Scientist: The binder covers a patch of helices, strands and loops on the glutamate mutase sigma subunit of Fusobacterium nucleatum subsp. nucleatum.

The target is: MAKKKIVIGVIGSDCHTVGNKIIHNKLEESGFDVVNIGALSPQIDFINAALETNSDAIIVSSIYGYGELDCQGIREKCNEYGLKDILLYIGGNIGSSNEKWENTEKRFKEMGFDRIYKPGTPIEETIIDLKKDFKI

The starting minibinder, 90 residues long, is: SLSWRERLAQRRAPKRAGRTGVEDIERDVNEFIDYIRKHGTENVNWWGIPPTDAQVDAFIATIQAKLSSLKAAGDLEGMMDAADLYLDDY

Structure prediction before any mutation:
Amino acid sequence: MAKKKIVIGVIGSDCHTVGNKIIHNKLEESGFDVVNIGALSPQIDFINAALETNSDAIIVSSIYGYGELDCQGIREKCNEYGLKDILLYIGGNIGSSNEKWENTEKRFKEMGFDRIYKPGTPIEETIIDLKKDFKI
Amino acid sequence: SLSWRERLAQRRAPKRAGRTGVEDIERDVNEFIDYIRKHGTENVNWWGIPPTDAQVDAFIATIQAKLSSLKAAGDLEGMMDAADLYLDDY
Repeated sequence: MAKKKIVIGVIGSDCHTVGNKIIHNKLEESGFDVVNIGALSPQIDFINAALETNSDAIIVSSIYGYGELDCQGIREKCNEYGLKDILLYIGGNIGSSNEKWENTEKRFKEMGFDRIYKPGTPIEETIIDLKKDFKI
Repeated sequence: SLSWRERLAQRRAPKRAGRTGVEDIERDVNEFIDYIRKHGTENVNWWGIPPTDAQVDAFIATIQAKLSSLKAAGDLEGMMDAADLYLDDY
């Protein structure tokens, strides 16, 4: 009843699934209910899953390198469906060696993400952030 | 249009059709575990970086513990759901 519920998935045409399964297990071990929509997931699937399950957060994974393109408009779509204030995180293979991480982080913040994780960030950091943002 | 649940179910149905009981579930999940033991550090997973050997071992231990607990509880539906998760596009 009191457990926070989190939608996770791999956005776009991305079929990298092992990390998604690892994140799933780590979140469950940490006391969250997980709604896993899997790989190859368009933006609308994250939003519908969150609505249908009354989820408290959406965590997007993008591994194949197109996460910035795939995530364009995602906060606006959340707003359209009544998820204006839902927590929205992203991690994976985002950014590039050609620019400072701060520039990548800024662009994802401008898209409406609340937290943006550079490649290699331990999932434990995300769990701490979830507890902080959920005020638990 | 299809819900995200219906989309997942359609994608999983061919592999699920081949699992009819505990033995089929265990066989299929063990195949995934064997794949991860052989290739787990080659796959990009931990926010875009391959996991370490220790992270792979911990992940396998979690899978085995989950399946063992469901089996001990007689929860065949839960075992099938776990198989669906782990066998999805590996």

How should I read the comparisons between its variants?

Colleague: Every structure and outcome reflects a computed picture of the interface, with no laboratory measurement behind it.

Scientist: The first trial is F32D, in binder helix 2, where the phenylalanine just grazes target K21. What happens?

Colleague: The calculation strongly disfavors it, so the start remains the working design. The aspartate finds no lasting partner, and binder I36 loses target V18. The ring may support the binder's own packing in a way that a small, charged group cannot.

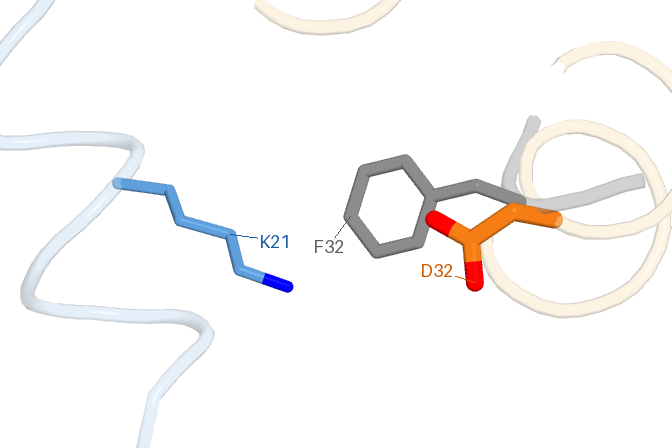
F32D near target K21, with the old side chain gray, the new one orange and the target's residues blue. Here and below, any dashes link polar atoms that lie close in one sampled model; the discussion ignores those that don't recur across predictions.

Scientist: What about N45D with I49A? In this binder loop, N45 rests against target V18, and I49 against target P119 and G120.

Colleague: The modelled interface improves, and both changes are kept. Binder D45 now meets target I63, while A49 only brushes target G120. The loop may settle more comfortably, but neither change can be credited alone.

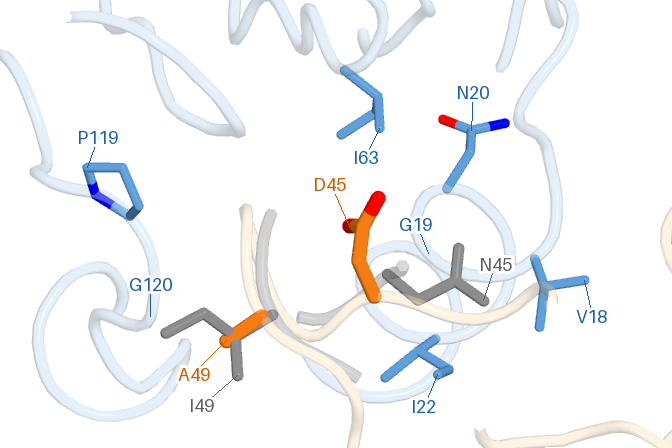
N45D and I49A, with target V18, I63, P119 and G120.

Scientist: In the same loop, W46 lies against target I22, K26 and I123. How does W46F fare?

Colleague: It scores far above the working design and replaces it. The phenylalanine sits among target G9, G19, N20, I23, I59, V60 and S61, and its backbone hydrogen-bonds to S61. Binder V44 gains a backbone hydrogen bond with target G19, and binder W47 bonds to target T126. The smaller ring probably fits a largely nonpolar recess that tryptophan cannot, reseating the loop.

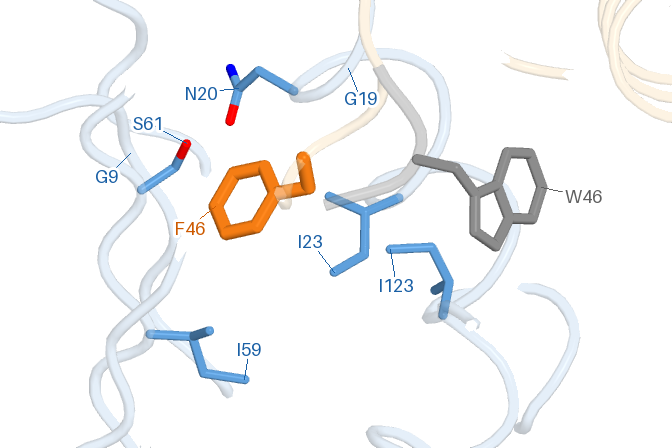
W46F, with the old binder laid onto the new pose, among target G9, G19, I23, I59 and S61.

Scientist: Next come I36L, V44T and D89L. On the target, helix 2's I36 touches V18, the loop's V44 contacts H16 and I63 besides bonding to G19, and the tail's D89 skims T17.

Colleague: The predicted effect is negative, and the set is dropped. L36 scarcely reaches target V18, T44 shifts onto V18 and loses the G19 bond, and L89 meets target C15 and T17. Disturbed packing around V18 could be responsible, though the changes are not separated.

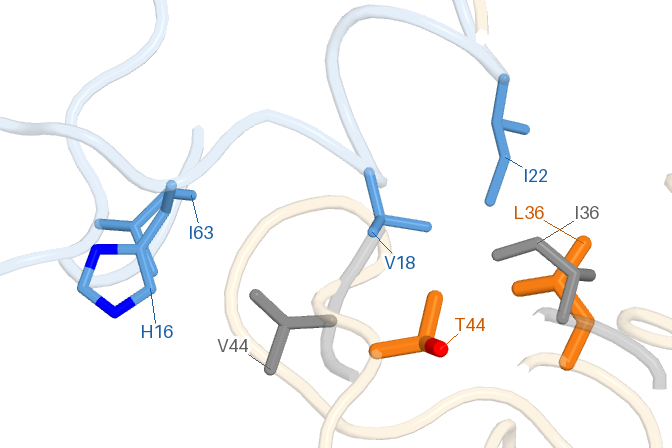
V44T and I36L, with target H16, V18, I22 and I63.

Scientist: And W4T with L85N? W4, in helix 1, covers target V35, I37, D45, N48 and A49 and hydrogen-bonds to E52. L85, in helix 4, leans on target H24 and N36.

Colleague: The modelled interface deteriorates sharply, so neither stays. T4 still bonds to target E52 but packs only against A49, and N85 merely grazes target K21. Both changes remove nonpolar surface, the likely cost.

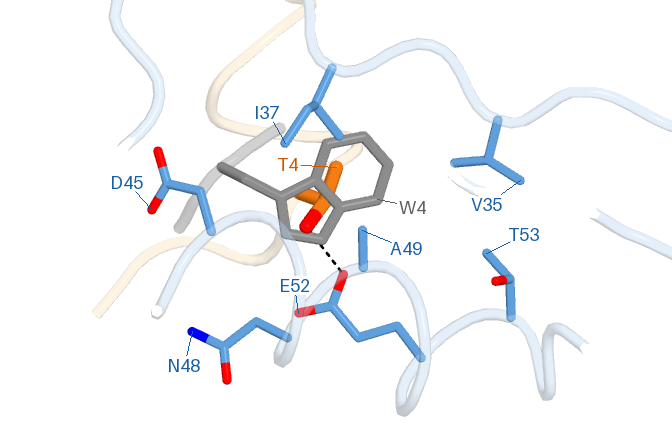
W4T, with target V35, I37, A49 and E52.

Scientist: Take W47F, T62N and K66M. The loop's W47 nestles among target I59, I90, G91, Y117, T121 and I123 and bonds to T126. In helix 3, T62 touches target N25 and hydrogen-bonds to E29, while K66 forms a salt bridge with target E28.

Colleague: Together they score far below the working design. F47 gains a backbone bond with target G120 but loses I90, T121, I123 and the T126 hydrogen bond. N62 keeps the E29 bond, while M66 has no stable partner. Reduced packing and the missing charge pair may both contribute.

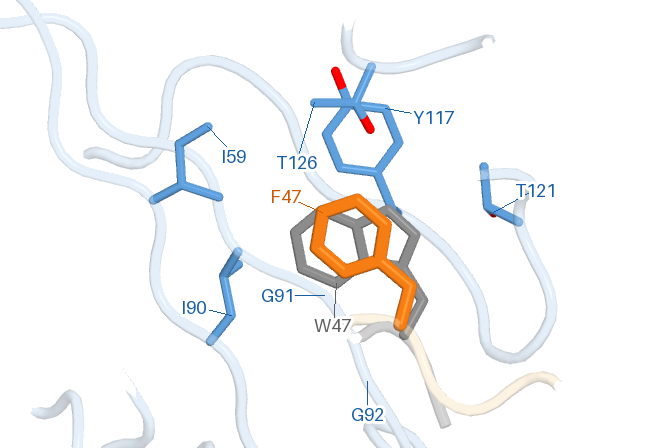
W47F, with target I59, I90, Y117, T121 and T126.

Scientist: What does L85F do alone, where the leucine meets target H24 and N36?

Colleague: It is computed to be highly unfavorable. F85 keeps those neighbors and adds packing and a backbone bond to target K21, yet binder L8 loses target I37, and binder I36 loses target V18. Perhaps the bulkier ring nudges other helices out of place.

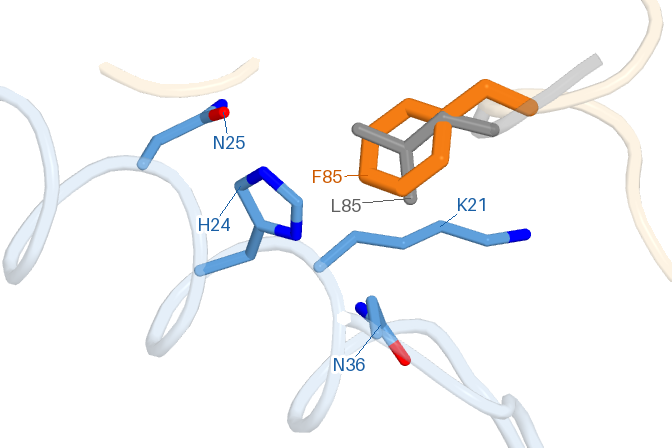
L85F, with target K21, H24, N25 and N36.

Scientist: And W4Y, putting another aromatic where tryptophan spans the patch around target I37 and bonds to E52?

Colleague: The calculation disfavors it heavily, so tryptophan stays. Tyrosine covers much the same residues but lacks the E52 hydrogen bond, and binder V44 loses its bond to target G19. The indole's shape and hydrogen-bond donor may both matter.

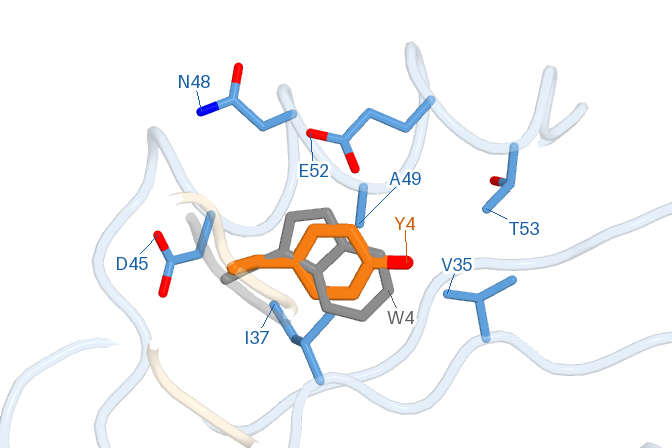
W4Y, with target V35, I37, D45, N48, A49 and E52.

Scientist: How about D89L by itself? That aspartate, in the binder's tail, hardly reaches target T17.

Colleague: It scores below the working design. The leucine settles against target T17 and L40, but binder F32, N43 and V44 lose target K21, V18 and H16, respectively. Those losses may outweigh the local gain.

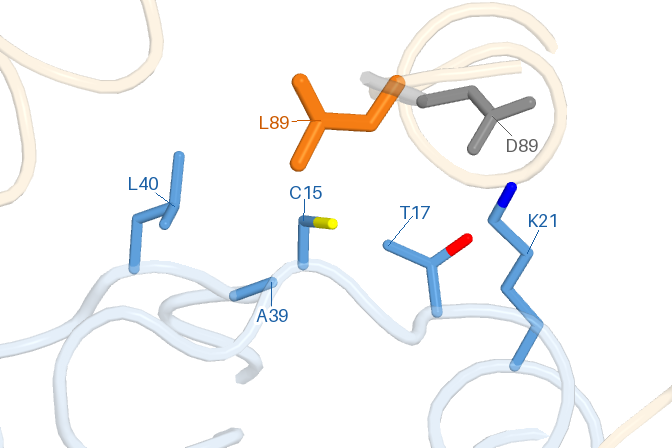
D89L, with target T17, A39 and L40.

Scientist: Suppose that same D89L, beside target T17, comes with A58E. The alanine, in helix 3, has no regular contact with the target.

Colleague: The predicted effect is slightly negative, and the pair is left behind. L89 contacts target C15, T17 and L40. E58 forms a salt bridge with target K26 but lies near target E29 and E124, so repulsion may offset the attraction.

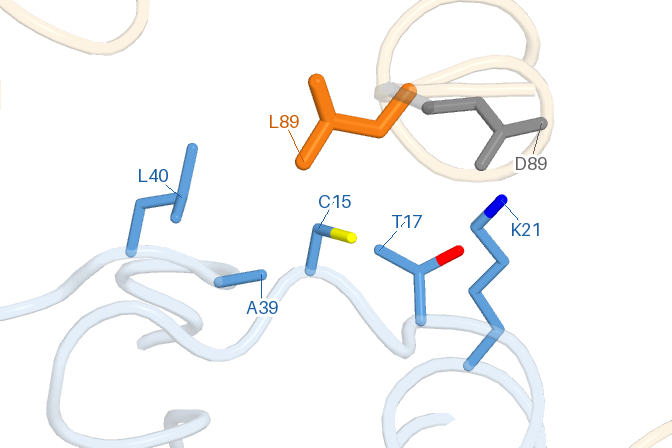
D89L, with target C15, T17 and L40.

Scientist: Another trial pairs D88A and D89Q, both in the tail. D88 hydrogen-bonds through its backbone to target K21, and D89 only brushes target T17.

Colleague: The modelled interface deteriorates greatly, so both aspartates stay. A88 retains the backbone bond, and Q89 meets target T17 and A39, bonding to the latter's backbone. The contacts do not explain so large a drop, though removing two negative charges near target K21 might matter.

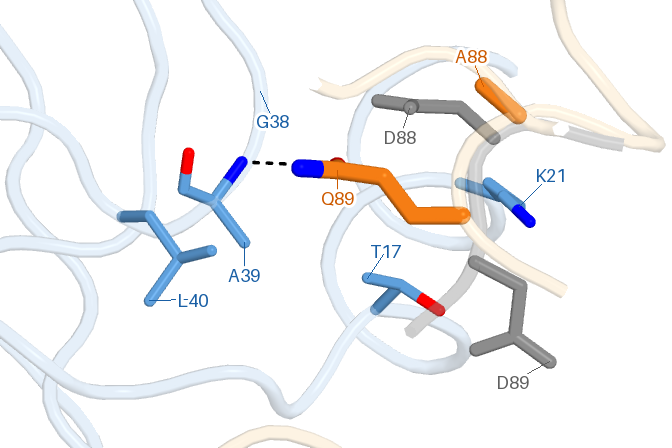
D89Q and D88A, with target T17, K21, A39 and L40.

Scientist: Now I36L, V44T and A58E. Again I36 starts on target V18, V44 on target H16, G19 and I63, and A58 without a partner.

Colleague: This combination is computed to be very unfavorable and is set aside. E58 pairs with target K26, but L36 and T44 make only glancing contacts, and T44 lacks the G19 bond. A salt bridge apparently cannot compensate for the looser fit.

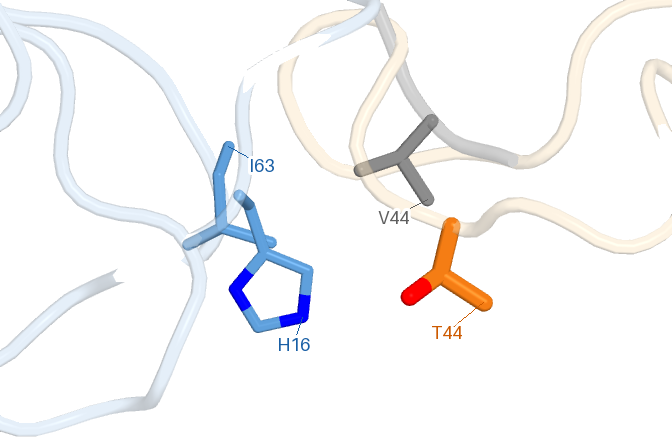
V44T, with target H16 and I63.

Scientist: And V44T, P51L and D89L? Binder V44 and D89 begin as before, by target G19 and T17, while the loop's P51 rests on target I22.

Colleague: The calculation favors this set, and all three enter the working design. T44 keeps the backbone bond with target G19, L51 stays on target I22, and L89 covers target T17, A39 and L40. Replacing a rigid proline may let the loop accommodate the other changes, but P51L is never tried alone.

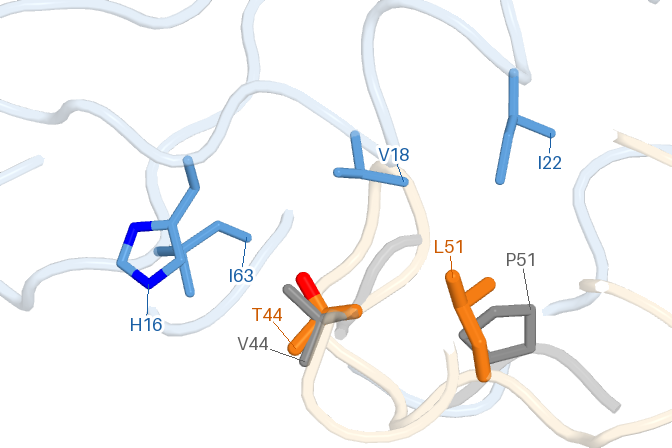
V44T and P51L, with target H16, V18, I22 and I63.

Scientist: What of D45N with G78A? Binder D45 now lightly touches target G19, I63 and T121, while G78, in helix 4, has no consistent target contact.

Colleague: The predicted effect is about neutral, and the working design is unchanged. N45 meets target I123, and A78 still has no partner. The charge at binder position 45 may matter little here.

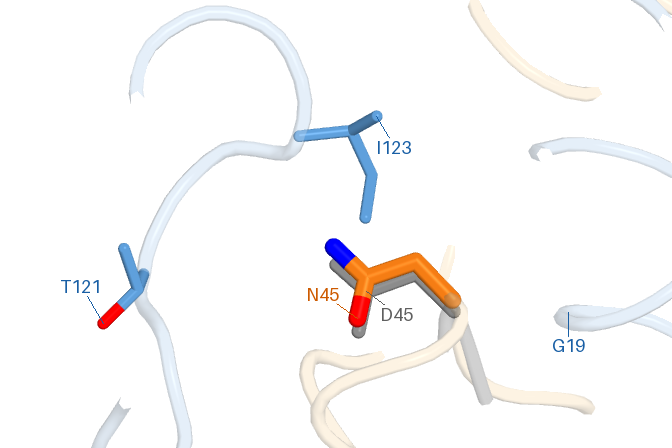
D45N, with target G19, T121 and I123.

Scientist: Which design ranks highest overall?

Colleague: The one carrying V44T, N45D, W46F, I49A, P51L and D89L. It scores far above the start, and its interface is predicted with confidence.

Its sequence is: SLSWRERLAQRRAPKRAGRTGVEDIERDVNEFIDYIRKHGTENTDFWGAPLTDAQVDAFIATIQAKLSSLKAAGDLEGMMDAADLYLDLY

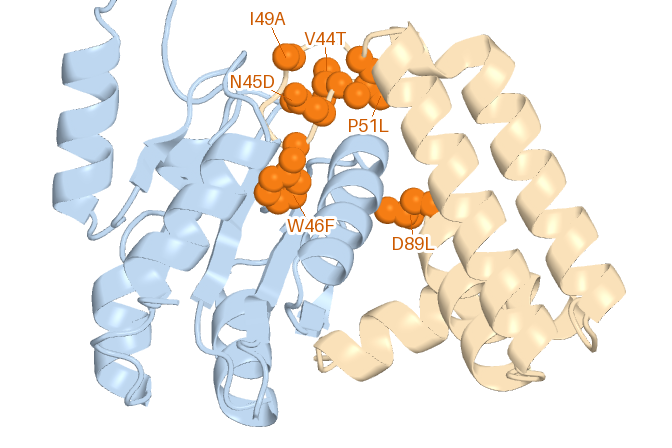
The whole final complex, with the target pale blue, the binder pale orange and the side chains that differ from the start as orange spheres.

Scientist: So what does this target want from a binder?

Colleague: The predictions favor three aromatic anchors, each sized to its site. Binder W4 spans the patch around target I37 and bonds to E52, binder F46 occupies the recess by target I23, I59 and S61, and binder W47 reaches target Y117 and T126. Single changes support the first two, while the case for W47 rests on its contacts and a combined trial.

Around them, the calculation favors aliphatic side chains: binder I36 on target V18, binder L85 on target H24, and leucines at binder 51 and 89 when they come together with T44. Polar contacts complete the modelled interface, including the loop's backbone bonds to target G19 and S61, and salt bridges from binder R5, R7 and K66 to target E52, D45 and E28, respectively.

On the binder, the predictions argue against tryptophan at 46, smaller residues at 4, aspartate at 32 and phenylalanine at 85. They also suggest judging each change across the whole interface, since a new local contact can come with losses elsewhere.